Reshaping a minibinder against an Actinomycetes phosphatase

The starting design is a 63-residue minibinder that lays two strands and a helix against its target, a phosphatase from Actinomycetes (possibly a single domain of it). All structures and outcomes here are computed predictions, unverified by measurement.

Target sequence: MISPTAPQILAETDAILFDFNGTLSNDEDLLQSCYAQALLELNYPALGVTEYEALLGRSEPDIAETLIRARSDKDIKAQTTLLIDAVARQYQTACQQVPRVSTATVFMIKELAKTHKLGIVTGTLRRLIEPVLSDLGIAEYFHTVITIEDVHKGKPAPEGFLLGAAHLHISPSKIMVFEDSAAGVAAAHAAGMKVIAVGPAAGLSEFLEKIEDFPHIAV

Starting design: MIEVEMKVEPEEIEGLHRWIQENGAFLYLDEDGRGYVYVKNEKQADRVIKFYFKLKEELRRRR

In silico complex, binder last:
């Protein structure tokens, strides 16, 4: 079989669903810092050197609960809520000072919206993502924003992606997903969607422009 | 870049994704499980091919 090229893939695609943290927004170091500072604010032991990295790809509530369970055996639900509140405040303040969605990414979103329905499927909370989209003036380009509150099971379960497809009224087989985590790639694939696993989305436009010219090896 | 085509089973996604992240590569996975890994040069292409078969053998043994 001859491999598809990016122009052909996009031509066969009616909608695009984006992950947010680590994909559209280059903010995983910021989130780690927010968790580290929030733990100190609540008088908990500091975040371990690789502790946050081990949790990448999980939903924000799952991350927060895991960090609290590692530090407390009482009032887990209440302490998790306090941690989330502190993280959300710090994340919002930091993003207002220095946007983590690049100008190149904003341009890409606007261009893709001319020809595709766009949506977001994220494991983060609505109160974290919505102010960022509003402040950057890009909320209007997304037909749907699926957050962790909208699902019973987060990634790698396909529920969020399937809900996104339902909101768009588009078959999963006509949807391309951009994801930066293994859990997200697995979720998109389990949903019957095409998926590109990328780092920060800034390089995605260049990748899509040049994919046709790449030499091919099949194994 | 070089495009390396392979069949990807669901249980292989985590290991392959880790290799992708560690090596600065890209993965396109279609809805039928055909995977296309994009690497910088032939040296990396050889490395991902070797890793891919090693990963398949390791997961096969776990069954």
């Amino acid at each position: 079989m001859i491999s598809p090229t990016a122009p052909q893939i996009l031509a066969e695609t009616d909608a695009i669903l984006f992950d947010f943290n680590g994909t559209l927004s280059n903010d995983e170091d910021l989130l780690q810092s927010c968790y580290a500072q929030a733990l100190l604010e609540l008088n908990y032991p500091a975040l371990g050197v690789t502790e946050y990295e081990a949790l990448l790809g999980r939903s924000e509530p799952d991350i927060a609960e895991t960090l609290i369970r590692a530090r407390s055996d009482k009032d887990i639900k209440a302490q998790t809520t306090l941690l989330i509140d502190a993280v959300a405040r710090q994340y919002q303040t930091a993003c207002q000072q220095v946007p983590r969605v690049s100008t190149a990414t904003v341009f890409m979103i606007k261009e893709l919206a001319k020809t595709h329905k766009l949506g977001i499927v994220t494991g983060t909370l609505r109160r974290l993502i919505e102010p960022v989209l509003s402040d950057l003036g890009i909320a209007e380009y997304f037909h749907t924003v699926i957050t962790i509150e909208d699902v019973h099971k987060g990634k790698p379960a396909p529920e969020g992606f399937l809900l996104g497809a339902a909101h768009l009224h588009i078959s999963p087989s006509k949807i391309m997903v951009f994801e930066d985590s293994a859990a997200g790639v697995a979720a998109a694939h389990a949903a019957g969607m095409k998926v590109i696993a990328v780092g920060p989305a800034a390089g995605l436009s260049e990748f899509l422009e040049k994919i046709e010219d790449f030499p091919h090896i099949a194994v | 870049m070089i495009e390396v085509e392979m069949k990807v089973e669901p249980e292989e996604i985590e290991g392959l994704h880790r290799w992708i992240q560690e090596n600065g590569a890209f993965l396109y996975l279609d809805e039928d499980g055909r995977g296309y890994v994009y690497v910088k040069n032939e040296k990396q292409a050889d490395r991902v091919i070797k890793f891919y078969f090693k990963l398949k053998e390791e997961l096969r043994r776990r069954r």

The binder's first strand pairs with the target's C-terminal stretch, P215 to V219, and its second forms backbone hydrogen bonds with target V195 and A197. Its first helix lies along target D180 to H189, while its second covers target V219. Each design below applies its swaps, always to binder residues, to the running best.

Binding is evaluated for L27→E with R34→Y, which is predicted to hurt it badly. L27 lay against target A197, while R34 had no stable partner. The variant cannot be placed reliably, so its contacts are unknown, but a carboxylate may be costly beside that nonpolar alanine.

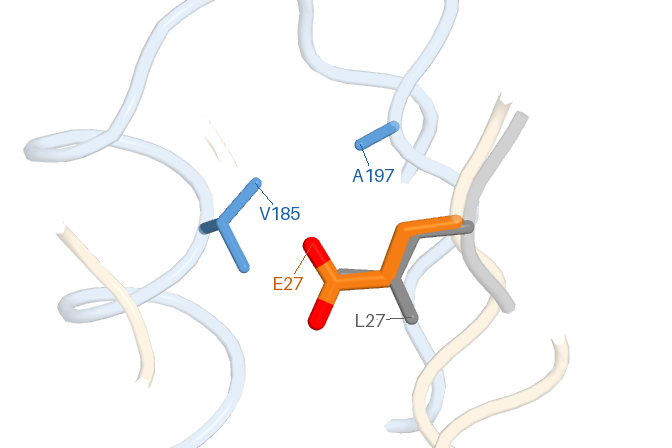
L27→E overlaid on the earlier pose near target V185 and A197, with the old side chain gray, the new one orange and target residues blue. Each close-up shows one of several predicted models, with close polar atoms joined by dashes; a bond that most other predictions lack is treated as absent in the text.

Introduced into the running best, E5→K, L27→A and A45→L produce a large loss in predicted binding. No dependable complex emerges. The swaps reverse a charge that hydrogen-bonded to target H216, trim the leucine on target A197 and add bulk near target I217; any could be responsible.

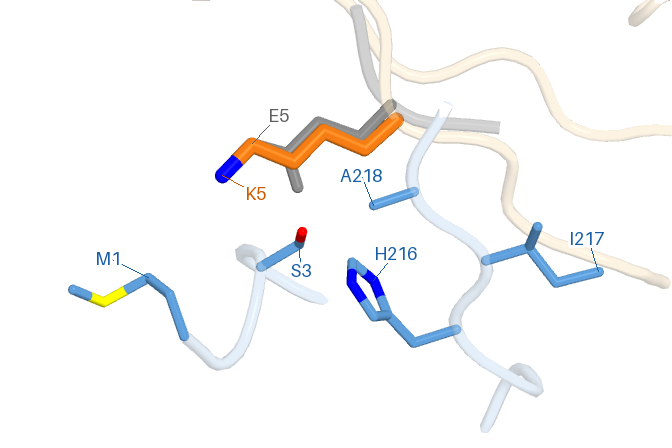
E5→K near target H216, I217 and A218.

With V4→I, I13→L and Y38→Q, modelled affinity falls sharply. V4 only grazed target I217, but I13 sat on target V185, A186 and H189, and Y38 on target F207, I211 and F214. The new placement is uncertain, perhaps because one of these largely nonpolar patches is disturbed.

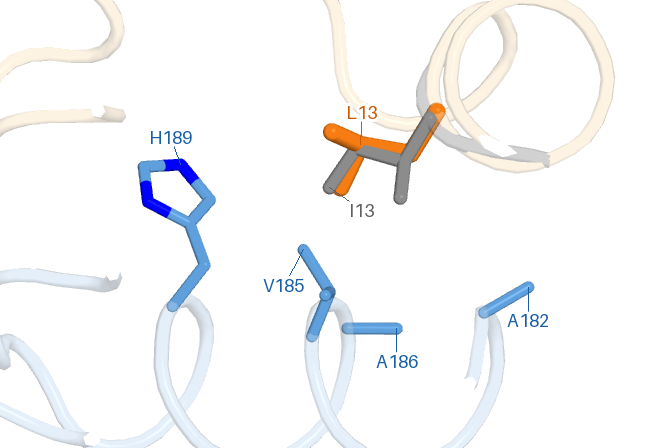
I13→L beside target V185, A186 and H189.

Evaluating L29→V with Y38→L predicts weaker binding. V29 keeps the contacts with target H189 and V195, whereas L38 holds target F207 but loses I211 and F214. Reduced coverage of that patch is a plausible cause, though neither swap is tested alone.

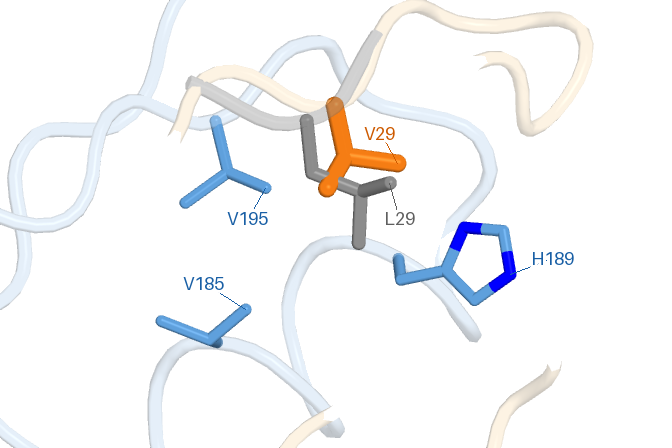
L29→V beside target V185, H189 and V195.

Added to the running best, Y28→L, E31→Q and R34→T produce a predicted gain in binding. L28 keeps target I9, M176 and I196 while letting go of K194. Q31 settles against target G192 and M193, which glutamate only brushed, and position 34 still has no lasting contact. Leucine may fit the aliphatic patch better, or the neutral loop may sit closer. All three swaps carry forward.

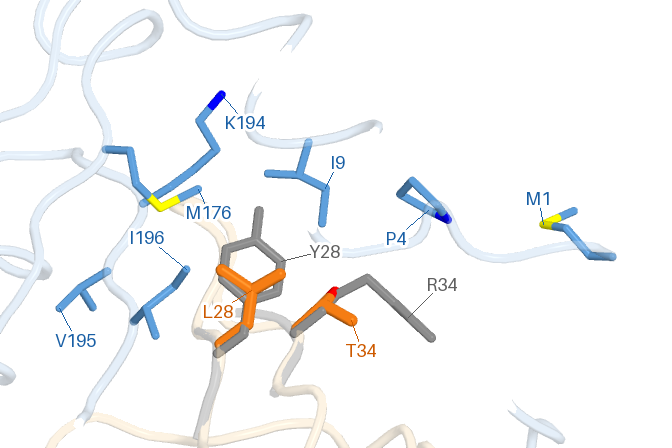
Y28→L and R34→T, with target I9, M176, K194 and I196.

When the binder is modified by I2→Q and L29→H, its expected affinity drops steeply. Both make a hydrophobic contact polar: I2 rested on target I217, and L29 on target H189 and V195. That may destabilize the paired strands, but there is no reliable pose to inspect.

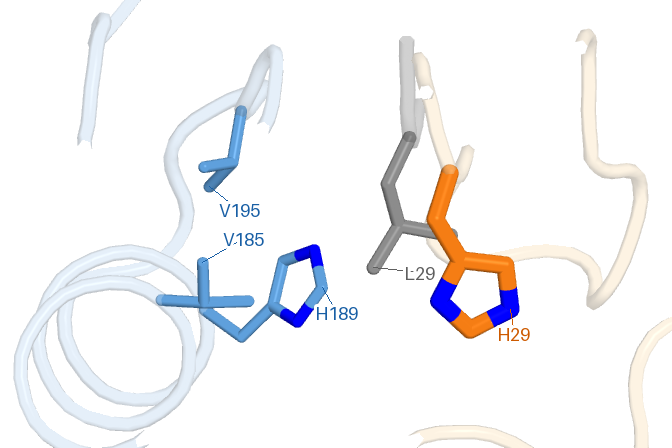
L29→H near target V185, H189 and V195.

Binding is assessed for L28→F with L29→M, and is predicted to suffer. F28 reaches target K194, as the original tyrosine did. M29 keeps its backbone bond to target V195 but loses the side-chain contact, suggesting that branched leucine fills this spot better.

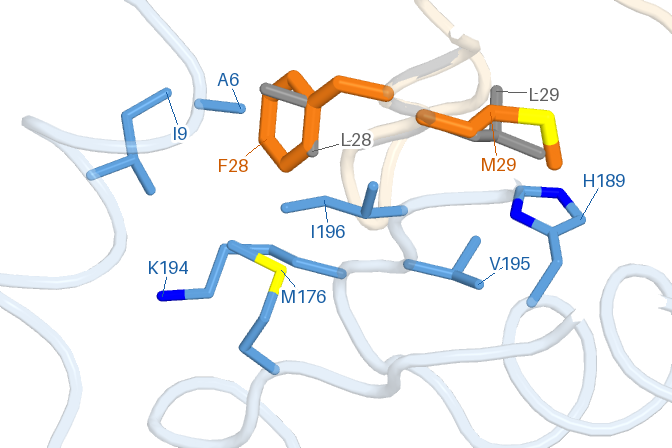
L28→F and L29→M among target I9, M176, H189, K194 and V195.

In the running best, H17→R and Y52→Q cause a large computed loss in binding. R17 still hydrogen-bonds to the backbone of target D180 but no longer rests against that residue, and Q52 leaves target V219. New contacts elsewhere apparently cannot make up for replacing the two rings with flexible polar chains.

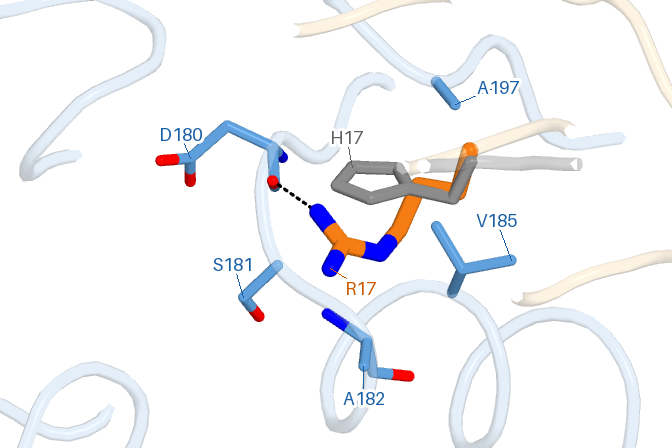
H17→R beside target D180, S181 and A182.

With E5→A, D30→P and Y38→L, predicted affinity falls a long way. A5 preserves the strand pairing but loses its hydrogen bond and packing with target H216. P30 gains target I9, and L38 keeps target F207 and F214. The lost histidine contact may matter, as may putting proline, which lacks a backbone NH, into a strand.

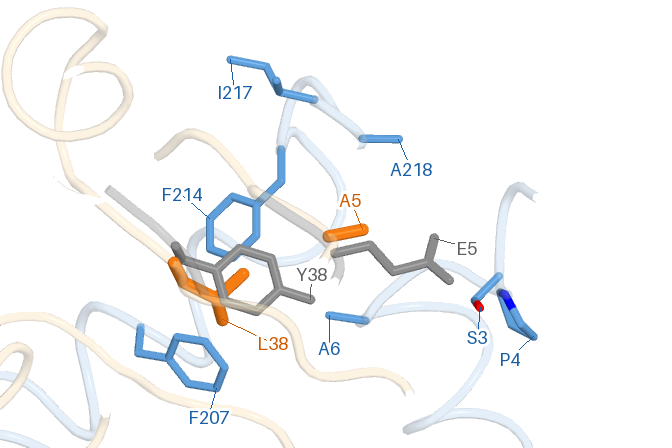
E5→A and Y38→L, with target F207, F214, I217 and A218.

Evaluated together, E3→M, L28→F and D30→P hurt modelled binding. M3 touches target H216 without glutamate's hydrogen bond, F28 keeps leucine's partners, and P30 only skims target K194. The latter two swaps also appeared in earlier weaker designs, but never alone, so the cause stays open.

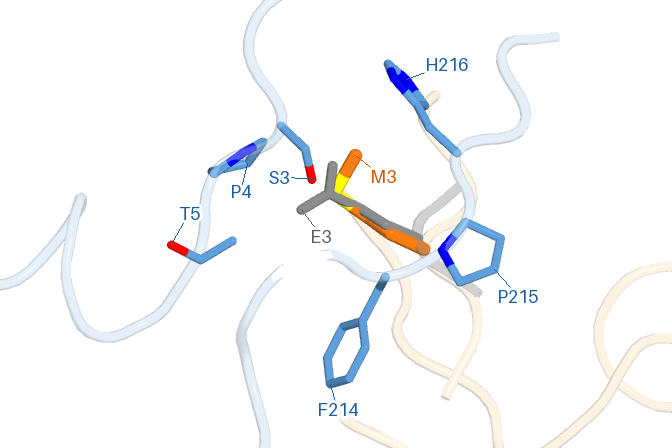
E3→M near target F214, P215 and H216.

Introduced into the running best, G33→P and Y36→P produce a severe loss in predicted binding. The original residues only brushed target H189 and P4, respectively, so lost contacts explain little. The variant has no trustworthy pose, possibly because two prolines distort the binder's third strand.

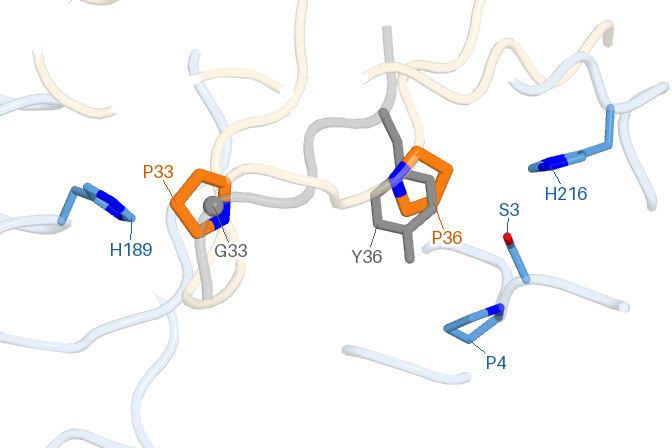
Y36→P and G33→P overlaid on the earlier pose, with target S3, P4, H189 and H216.

The binder is next modified by M1→S and L16→I, and its computed affinity rises. S1 keeps target F214 but gives up F207, and position 16 has no stable target contact before or after. The contacts do not explain the gain. Both swaps carry forward.

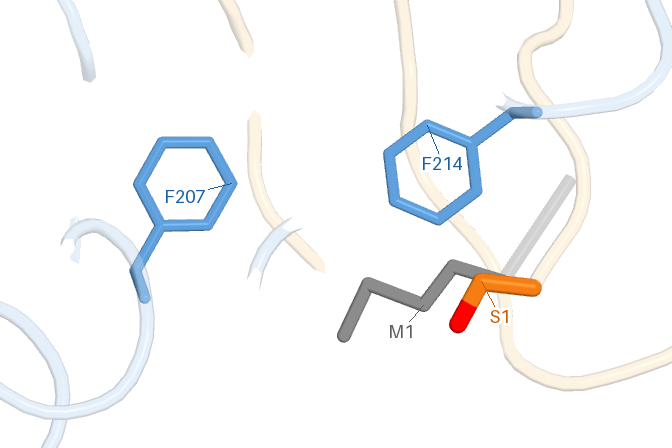
M1→S beside target F207 and F214.

Binding is evaluated for E5→Q with F26→Y, which is predicted neither to help nor to hurt. Q5 retains the hydrogen bond to target H216, and Y26 stays on target V198 and F207. Position 5 may therefore need hydrogen bonding more than charge. The running best is unchanged.

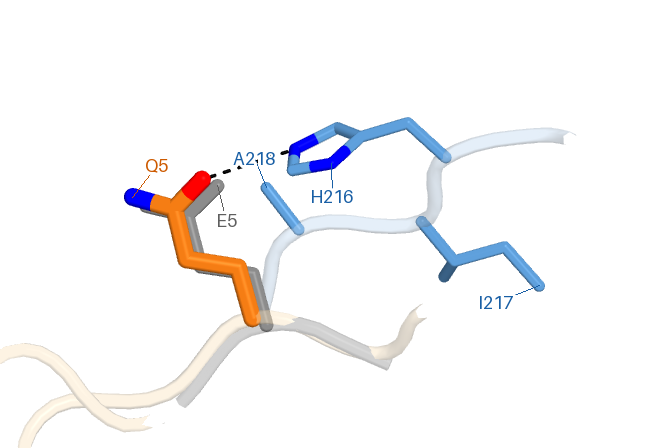
E5→Q beside target H216, I217 and A218.

Placed in the running best, E14→P and F53→R produce a gain in expected binding. P14 eases away from target A182, and R53 gives up phenylalanine's contact with target V219. These losses do not account for an improvement, which might instead arise within the binder's fold. Both swaps are kept.

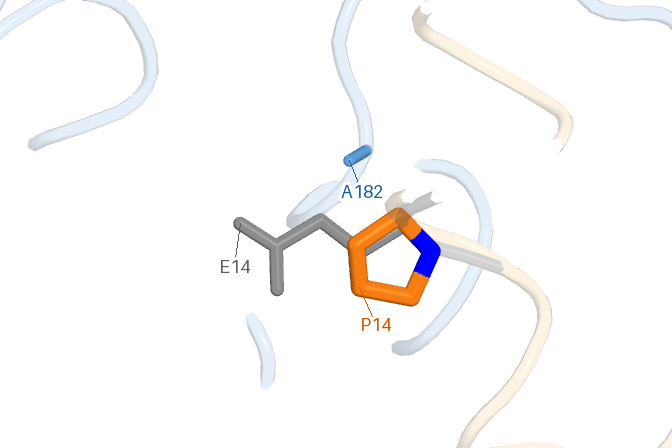
E14→P near target A182.

With E3→V and I49→V, predicted affinity holds steady. V3 maintains the strand pairing and trades the hydrogen bond to target H216 for packing against target S3, F214 and H216, while V49 still reaches target V219. Valine's preference for strands may offset the lost bond. Neither swap is kept.

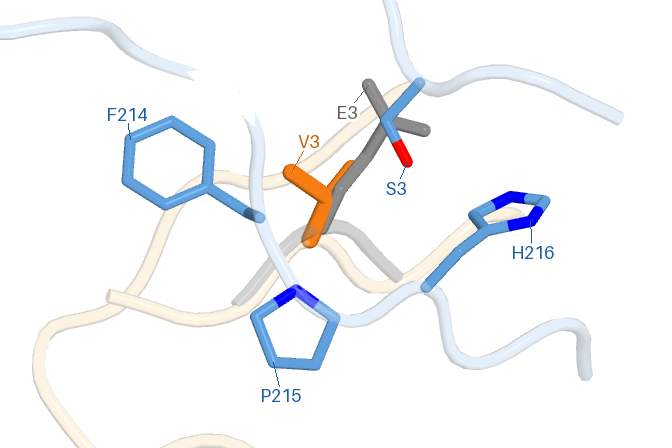
E3→V among target S3, F214, P215 and H216.

Assessed together, E3→K, F26→L and L27→I hurt predicted binding. K3 lies against target F214 and H216 without the hydrogen bond to the histidine, while L26 adds packing with target I196, and I27 with target A197. Extra contacts are no guarantee: the reversed charge or the missing ring may outweigh them.

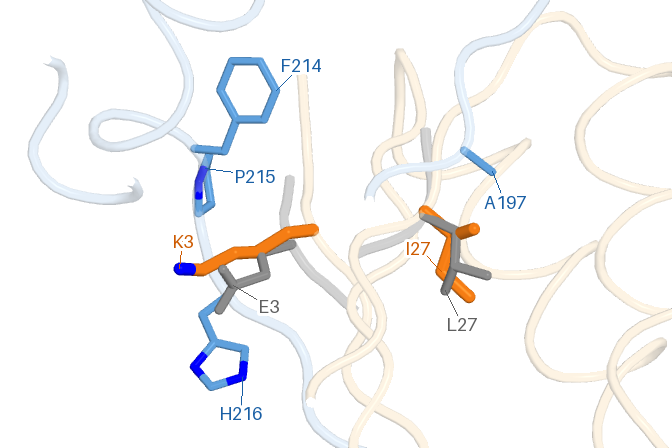
E3→K and L27→I, with target A197, F214, P215 and H216.

The overall best design carries M1→S, E14→P, L16→I, Y28→L, E31→Q, R34→T and F53→R. It is predicted to bind far better than the start, through a confidently modelled interface.

Final design: SIEVEMKVEPEEIPGIHRWIQENGAFLLLDQDGTGYVYVKNEKQADRVIKFYRKLKEELRRRR

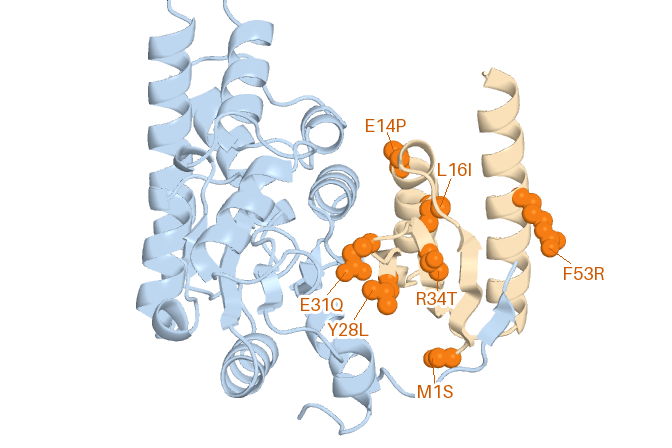
The final complex, with the target pale blue, the binder pale orange and side chains that differ from the start as orange spheres.

Against this target, the predictions favor two paired strands: binder positions 3 and 5 bonding to the backbone of target P215, I217 and V219, and positions 27 and 29 to target A197 and V195. Because swaps always came in groups, side-chain preferences are inferences. On the binder's strands they point to hydrophobic residues at 2 and 27, leucine at 28 and 29, aromatic rings at 26 and 38 for the target's F207 and F214 patch, glutamate or valine at 3, and glutamate or glutamine at 5 for target H216. Around the strands, they favor I13 and H17 against the target's 180s segment, Q31 against target G192 and M193, and Y52 with an aliphatic residue at 49 over target V219. They disfavor prolines in the strands, lysine facing target H216, and polar replacements at binder positions 2, 27, 29, 38 and 52.